# A nanobody against ribosomal protein bL17

The starting design was a nanobody set against a mostly helical patch of bL17, a protein of the large ribosomal subunit, from Desulforamulus reducens.

Target sequence: MGYRRFGLTTGHRKAMLRNLVTSLFRDERIETTGPRAKDVRSIAEKLVTVAKKGDLAARRQCLEYIYEEDVVRKLFDTIAPQYAERQGGYTRIIKVGYRRGDAAEMVLLELV

Starting nanobody: EVQLVESGGGLVQAGGSLRLSCVASGITLADGATAWYRQPPGNERDWVATIGFEYIAYADSVKGRFTVSRDNAKNTLYLQMNSLEPEDTATYYCWDNKAQIWGQGTLVTVSS

Backbone model:
Amino acid sequence: MGYRRFGLTTGHRKAMLRNLVTSLFRDERIETTGPRAKDVRSIAEKLVTVAKKGDLAARRQCLEYIYEEDVVRKLFDTIAPQYAERQGGYTRIIKVGYRRGDAAEMVLLELV
Amino acid sequence: EVQLVESGGGLVQAGGSLRLSCVASGITLADGATAWYRQPPGNERDWVATIGFEYIAYADSVKGRFTVSRDNAKNTLYLQMNSLEPEDTATYYCWDNKAQIWGQGTLVTVSS
């Protein structure tokens, strides 16, 4: 039983997710497919929880995933401190329509 | 002993200004992100502004009216509040993200 998803490799999927997570923290919103948004949300909220610890070990952990060092600085300087009173729920998914070619559900994933 | 002590609150007329201070002891504010939060009477504590090493951010409700700053030599966080409105009435708290601690708060009352 098996439908291959258009030949994407594990390495390509990991790189795509890392790019999307990096873009989410850089721009505070991204547009992507519903399934991708759910995957990115899971990773991004884990990274916010890590960044809330605020120490050097947490910063190093985020640097292992997020490509851009200045985006990690933004995460620690302003994004994570906004959520001191919140446990989870740092993002939201908003349906924005369907992509014309393949009718993929498109969503906006943004920081709350 | 690690503590944050806010001061500068008081009664002010709408349109007025106040400057709040938060003096830290036992920690160095410049080592991480520090933030102002506020708790309106009978409501939850809301984020106001954060200053980190490189980035500063404000809640939409105070942008353009409030300015956060930090004097590293005095280990002190400031909040300059201009054009105050009755809706700004709250207890204002200092938060240090690295140490994960709150100050005791300072009450600001804005009368019409």

Positions are counted sequentially along each chain, without an antibody numbering scheme. Every structure and every effect on binding described here was computed, and none was measured.

The nanobody's CDR2 lay along target R73, K74, D77 and T78, with its E54 forming a salt bridge to R73. Its A33, in CDR1, rested on target D77 and P81. Framework residues Y37, R45, W47 and W102 covered the target from P81 to E85. In CDR3, W95 touched target A84, N97 touched target P81, and Q100 hydrogen-bonded to the backbone of target K52.

Each step introduced mutations into the best design so far, called the working design, and was compared with it.

## CDR2 and the helix around target D77

The first step changed T to V at position 50, Y to S at position 55 and Q to H at position 100, for a predicted gain. V50 kept the threonine's contacts with target T78 and P81. S55 still touched target D77, but gave up the tyrosine's backbone hydrogen bond to it and the packing on target R73 and K74. Binder E54 now packed on R73. H100 kept the hydrogen bond to the backbone of target K52, and added packing and a backbone hydrogen bond at target K53. That wider reach may have helped, though no mutation could be credited alone. All three entered the working design.

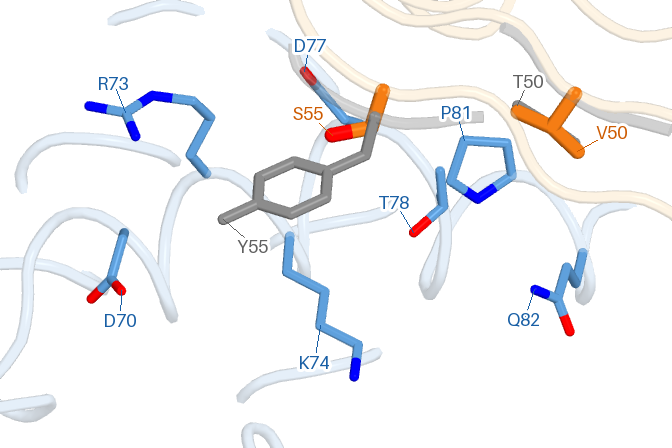
Y to S at position 55 and T to V at position 50 near target R73, D77, T78 and P81, with old side chains gray, new ones orange and target residues blue. Only one of the repeated predictions is pictured each time, with dashes for its possible hydrogen bonds; the text counts only contacts that most of the models share.

Step two combined S to Y at position 55, I to T at position 56 and K to N at position 98, and predicted binding was essentially unchanged. The tyrosine recovered its contacts with target R73, K74 and D77, while positions 56 and 98 stayed at the fringe of the interface. The extra contacts brought no net benefit in this combination, and the working design stood.

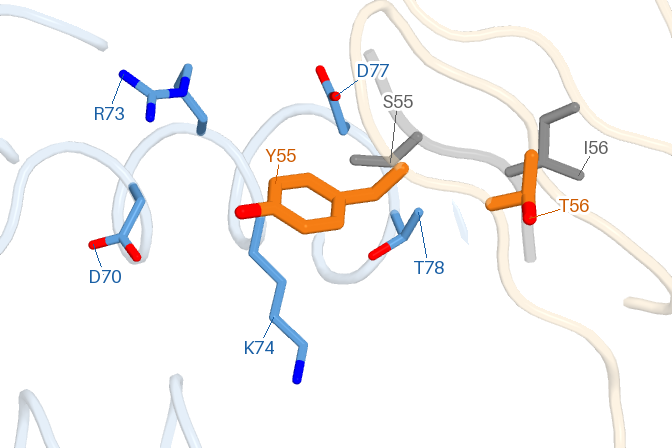
S to Y at position 55 and I to T at position 56, beside target R73, K74, D77 and T78.

Changing G to S at position 52, F to I at position 53 and S to V at position 55 brought a large predicted loss. All three original residues had lain by target D77, and the variant could not be placed reliably. A side chain in place of glycine, or the branching of isoleucine and valine close to the backbone, might have distorted the loop.

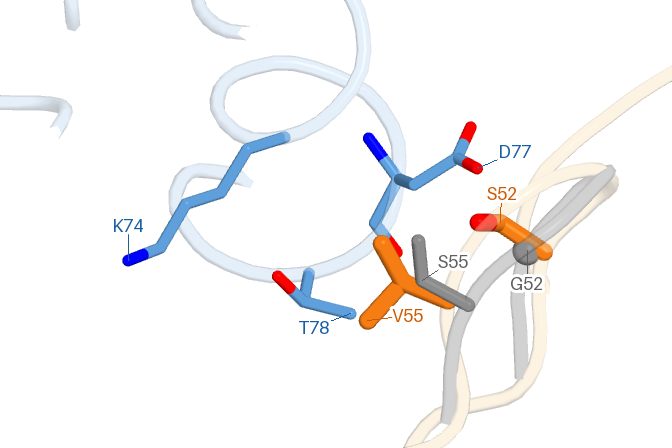
An overlay of S to V at position 55 and G to S at position 52, near target K74, D77 and T78.

Next came A to D at position 33, S to H at position 55 and A to Q at position 57, also a large predicted loss. The old side chains were all small and sat against target D77, T78 or P81. With larger ones, no convincing complex emerged. An aspartate next to target D77 could add charge repulsion to the crowding, although its effect was not isolated.

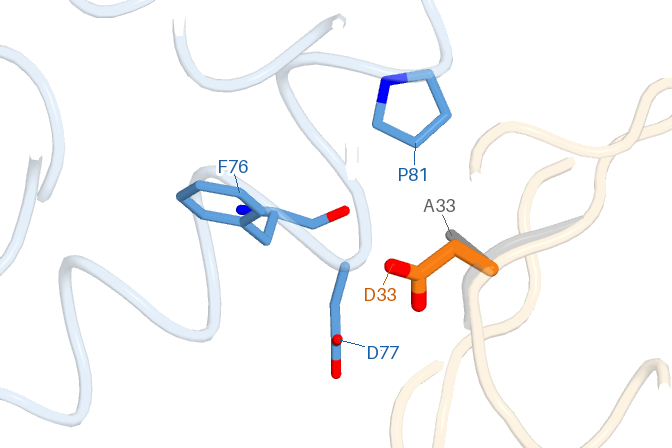
An overlay of A to D at position 33, near target F76, D77 and P81.

## CDR3 and the backbone of target K52

Step five made F to Y at position 53, N to Q at position 97 and K to A at position 98, and the result was a predicted gain. N97 had packed only on target P81. Glutamine, longer by a methylene group, kept that contact while also packing on target K52 and hydrogen-bonding to its backbone. Y53 retained the backbone hydrogen bond to target D77 but lost the phenylalanine's packing there, and A98, like the lysine, only grazed target K53 and G54. The glutamine's reach was the most visible explanation, and all three mutations were carried forward.

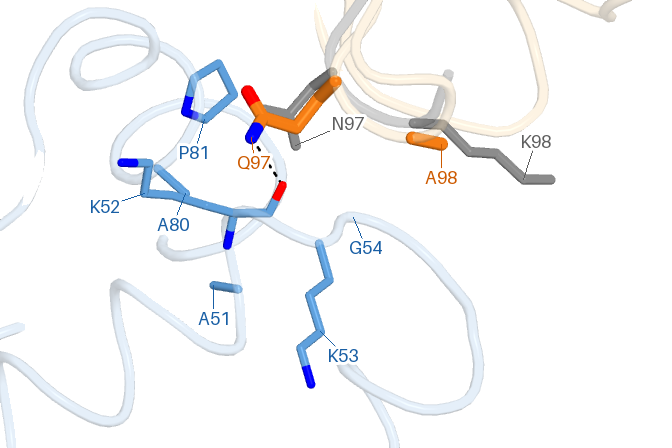
N to Q at position 97 and K to A at position 98, facing target K52, K53, G54 and P81.

On its own, H to E at position 100 gave a predicted loss. Histidine had bonded to the backbone of target K52 and packed on target K53, whereas glutamate hardly reached K52. Binder Q97 also lost its hold on K52, and Y37 lost its packing on target E85, though W95 gained contact with target P81. An acid might seem suited to neighboring lysines, but a charged glutamate cannot donate a hydrogen bond to a backbone carbonyl, which may be what this spot needed.

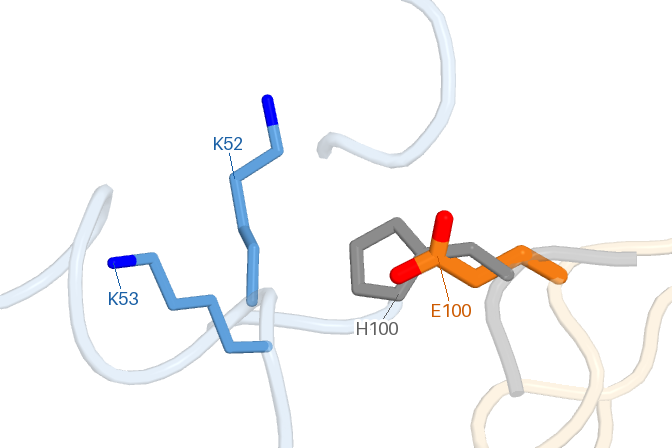
H to E at position 100, beside target K52 and K53.

A large predicted loss followed from Q to A at position 97. Alanine has neither the amide nor the length with which glutamine had bridged target K52 and P81, and the nanobody no longer had a dependable placement. The bridge appeared to be an important anchor.

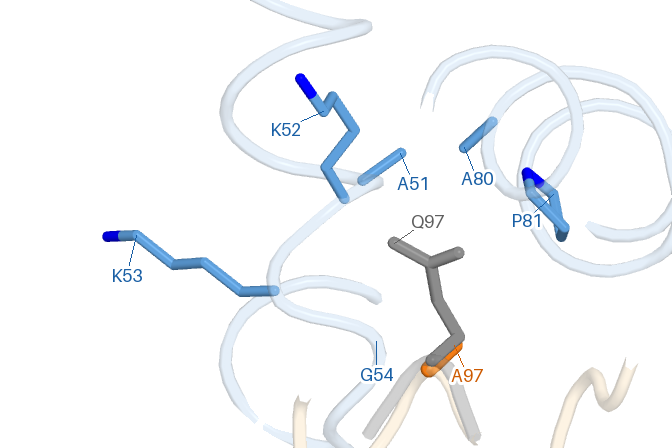
An overlay of Q to A at position 97, near target K52, A80 and P81.

## CDR1 and CDR2 along target D77 to P81

Step eight, with G to L at position 52, Y to F at position 53 and A to S at position 98, produced a predicted loss. The nanobody moved to a different pose. Where glycine had brushed target D77, leucine packed on target E31, V96 and M106, and neither F53 nor S98 made a lasting contact. Phenylalanine had fitted at position 53 earlier, so the bulky leucine was the likelier cause.

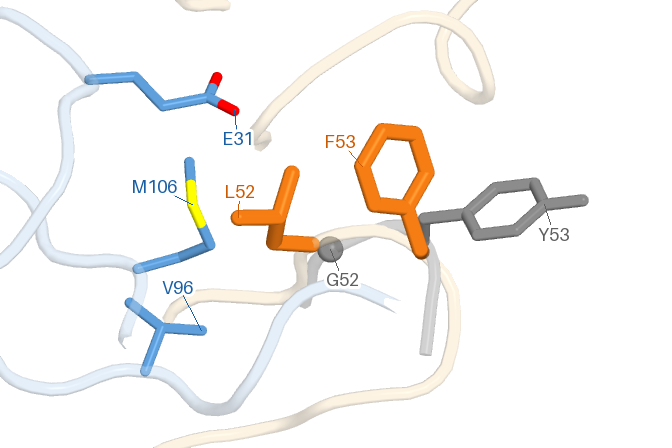
G to L at position 52 and Y to F at position 53, overlaid near target E31, V96 and M106.

Combining A to V at position 33, G to L at position 52 and Y to M at position 53 led to a large predicted loss. The pose shifted again, with L52 on the same target residues. V33 only skimmed target E31, in place of alanine's packing on D77 and P81, and M53 had no consistent partner. Leucine may have been too big for the original site while finding nonpolar company at target V96 and M106.

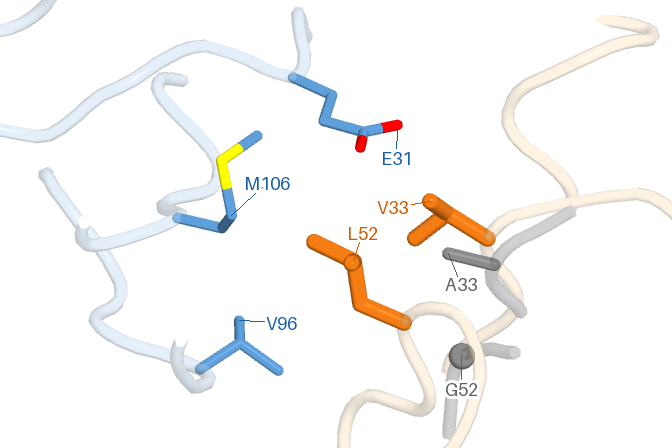
G to L at position 52 and A to V at position 33, overlaid near target E31, V96 and M106.

Tried alone, A to L at position 33 was a large predicted loss. The alanine's methyl group had fitted against target D77 and P81, and with leucine there was no credible docking. Since both side chains are nonpolar, size was the probable problem.

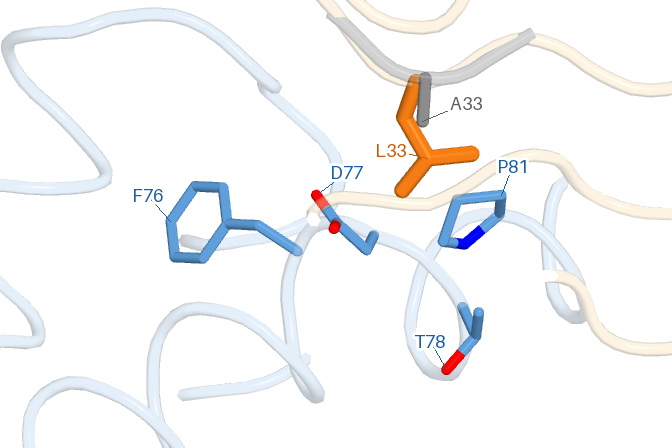
An overlay of A to L at position 33, near target F76, D77, T78 and P81.

Step eleven changed V to W at position 50, I to F at position 56 and H to N at position 100, at a large predicted loss. The complex became too uncertain to read contacts from. Tryptophan may have overfilled the valine's place on target T78 and P81, and asparagine may have fallen short of target K52 and K53. The isoleucine had only grazed T78.

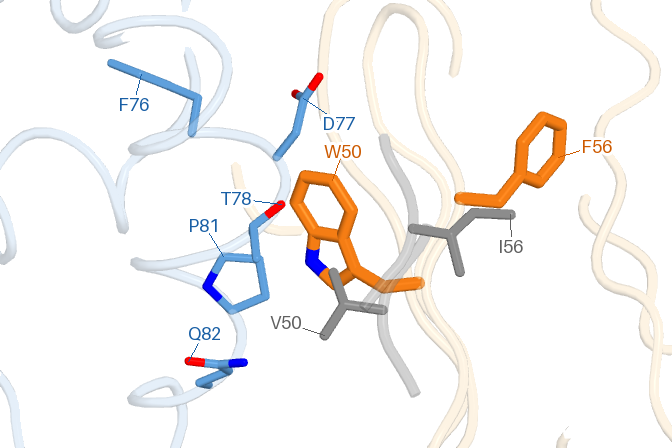
V to W at position 50 and I to F at position 56, near target D77, T78 and P81.

By itself, I to F at position 56 left predicted binding about level and was not kept. Both side chains made only glancing contact with target T78. This suggested that the previous loss had come from position 50, position 100 or both.

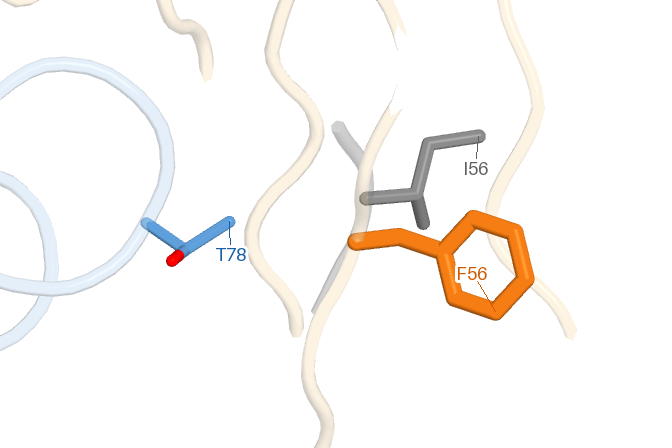
I to F at position 56, beside target T78.

With I to Y at position 51, Y to H at position 53 and I to T at position 56, the predicted loss was large. I51 had scarcely touched target D77, Y53 had made a backbone hydrogen bond to it, and the variant settled into no clear pose. Threonine at position 56 had been tolerated in step two, which pointed toward the other mutations. Position 51 typically faces a nanobody's core, so tyrosine might have upset the base of CDR2.

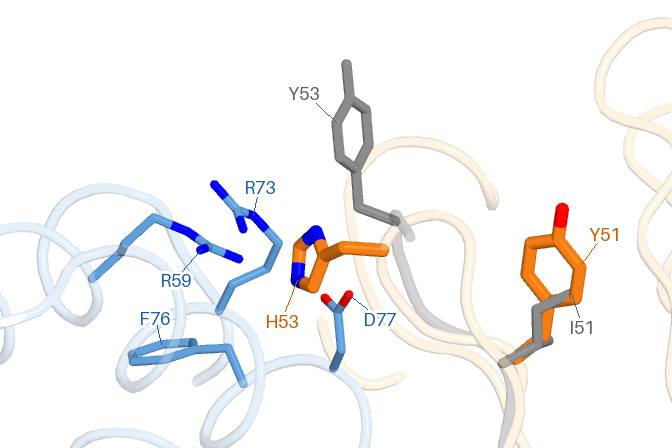
An overlay of Y to H at position 53 and I to Y at position 51, near target R73, F76 and D77.

Step fourteen, V to A at position 50, delivered a predicted gain. Alanine still packed on target T78 and P81, and binder S55 gained a hydrogen bond to target D77. Meanwhile, A33 lost its packing on target P81 and Y37 its packing on target E85. The smaller side chain may have let CDR2 settle more favorably against the helix. A50 joined the working design.

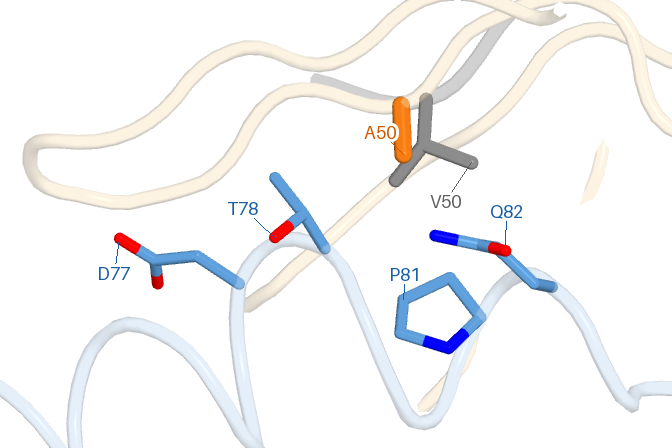
V to A at position 50, facing target D77, T78, P81 and Q82.

The combination of A to R at position 35, G to R at position 52 and S to T at position 55 registered a large predicted loss. A35 and G52 had lain just within reach of target P81 and D77, respectively, and S55 had hydrogen-bonded to D77. No trustworthy pose remained. Arginine can pair with aspartate, but these positions probably lacked room for it.

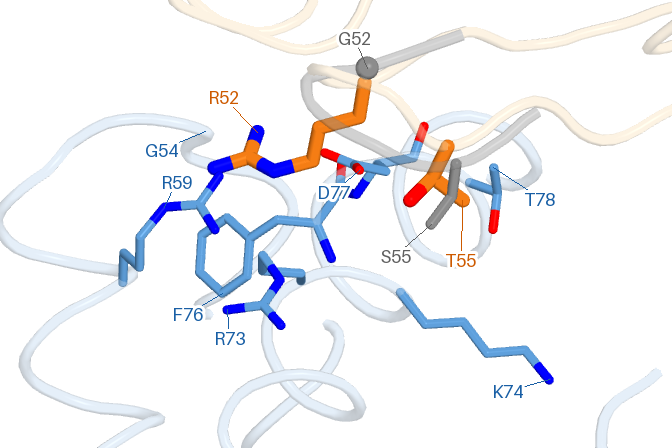
An overlay of S to T at position 55 and G to R at position 52, near target R73, K74, D77 and T78.

## CDR3 between target K52 and P81

Changing Q to S at position 97 caused a large predicted loss. As with alanine, the nanobody's position became uncertain. Serine can form hydrogen bonds, but it was presumably too short to span target K52 and P81 as glutamine had.

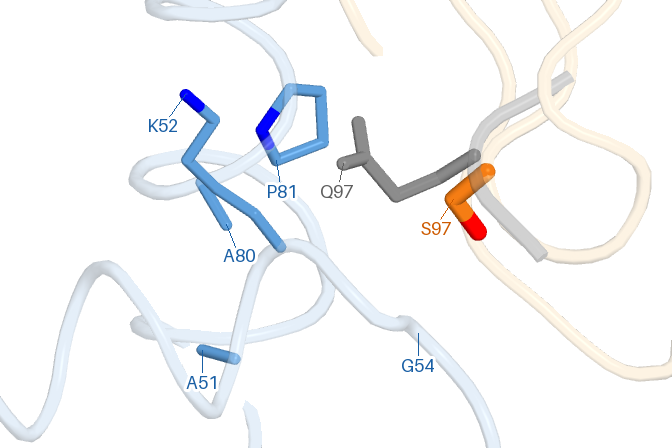
An overlay of Q to S at position 97, near target K52, A80 and P81.

Step seventeen joined Q to S at position 97 with A to K at position 98 and H to K at position 100, for a large predicted loss. CDR3 left target K52 and K53 for an acidic patch. There S97 hydrogen-bonded to and packed on target E31, while K98 and K100 formed salt bridges with target E31 and D27, respectively. The added positive charge may have favored this pose, but the new pairings did not make up for the old interface.

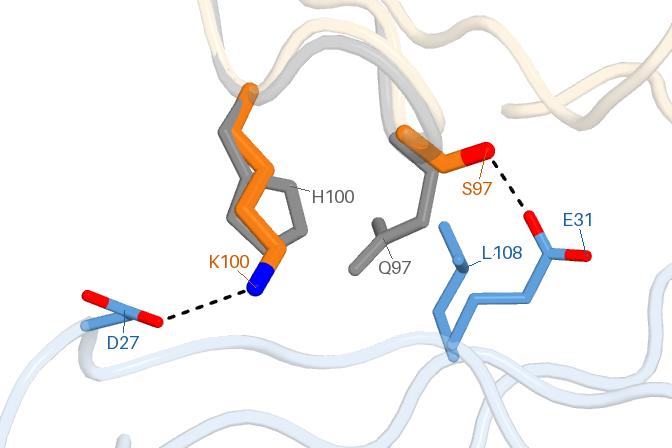
Q to S at position 97 and H to K at position 100, overlaid near target D27 and E31.

## The whole interface

The best design came from step fourteen and carried A50, Y53, S55, Q97, A98 and H100. It showed a large predicted gain over the start, although confidence in its modelled interface was only moderate.

Final nanobody: EVQLVESGGGLVQAGGSLRLSCVASGITLADGATAWYRQPPGNERDWVAAIGYESIAYADSVKGRFTVSRDNAKNTLYLQMNSLEPEDTATYYCWDQAAHIWGQGTLVTVSS

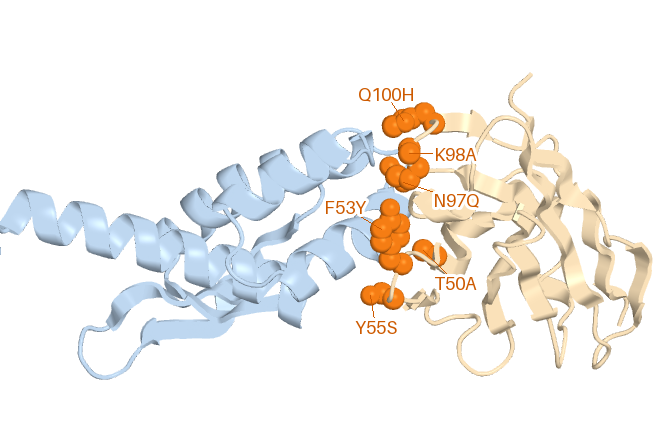
The whole final complex, with the target pale blue, the binder pale orange and side chains that differ from the start shown as orange spheres.

The predictions favored small binder side chains against the target helix from D77 to P81: alanine at positions 33 and 50, and probably glycine at 52. Binder positions 53 to 55 held target D77 through backbone hydrogen bonds, with S55 adding a further bond and E54 pairing with target R73. Tyrosine was also accommodated at 55, and position 56 was permissive. Binder Y37, R45, W47, W95 and W102 covered target P81 to E85 in the final model, but were never varied.

In CDR3, the predictions favored a long, neutral hydrogen-bonding side chain at position 97, where glutamine linked target K52 and P81, and histidine over glutamate at 100. They argued against shortening 97 to alanine or serine, putting an acid at 100 and enlarging 33. Bulk at 35, 50, 51 or 52 also looked unfavorable, though that evidence came only from combined mutations.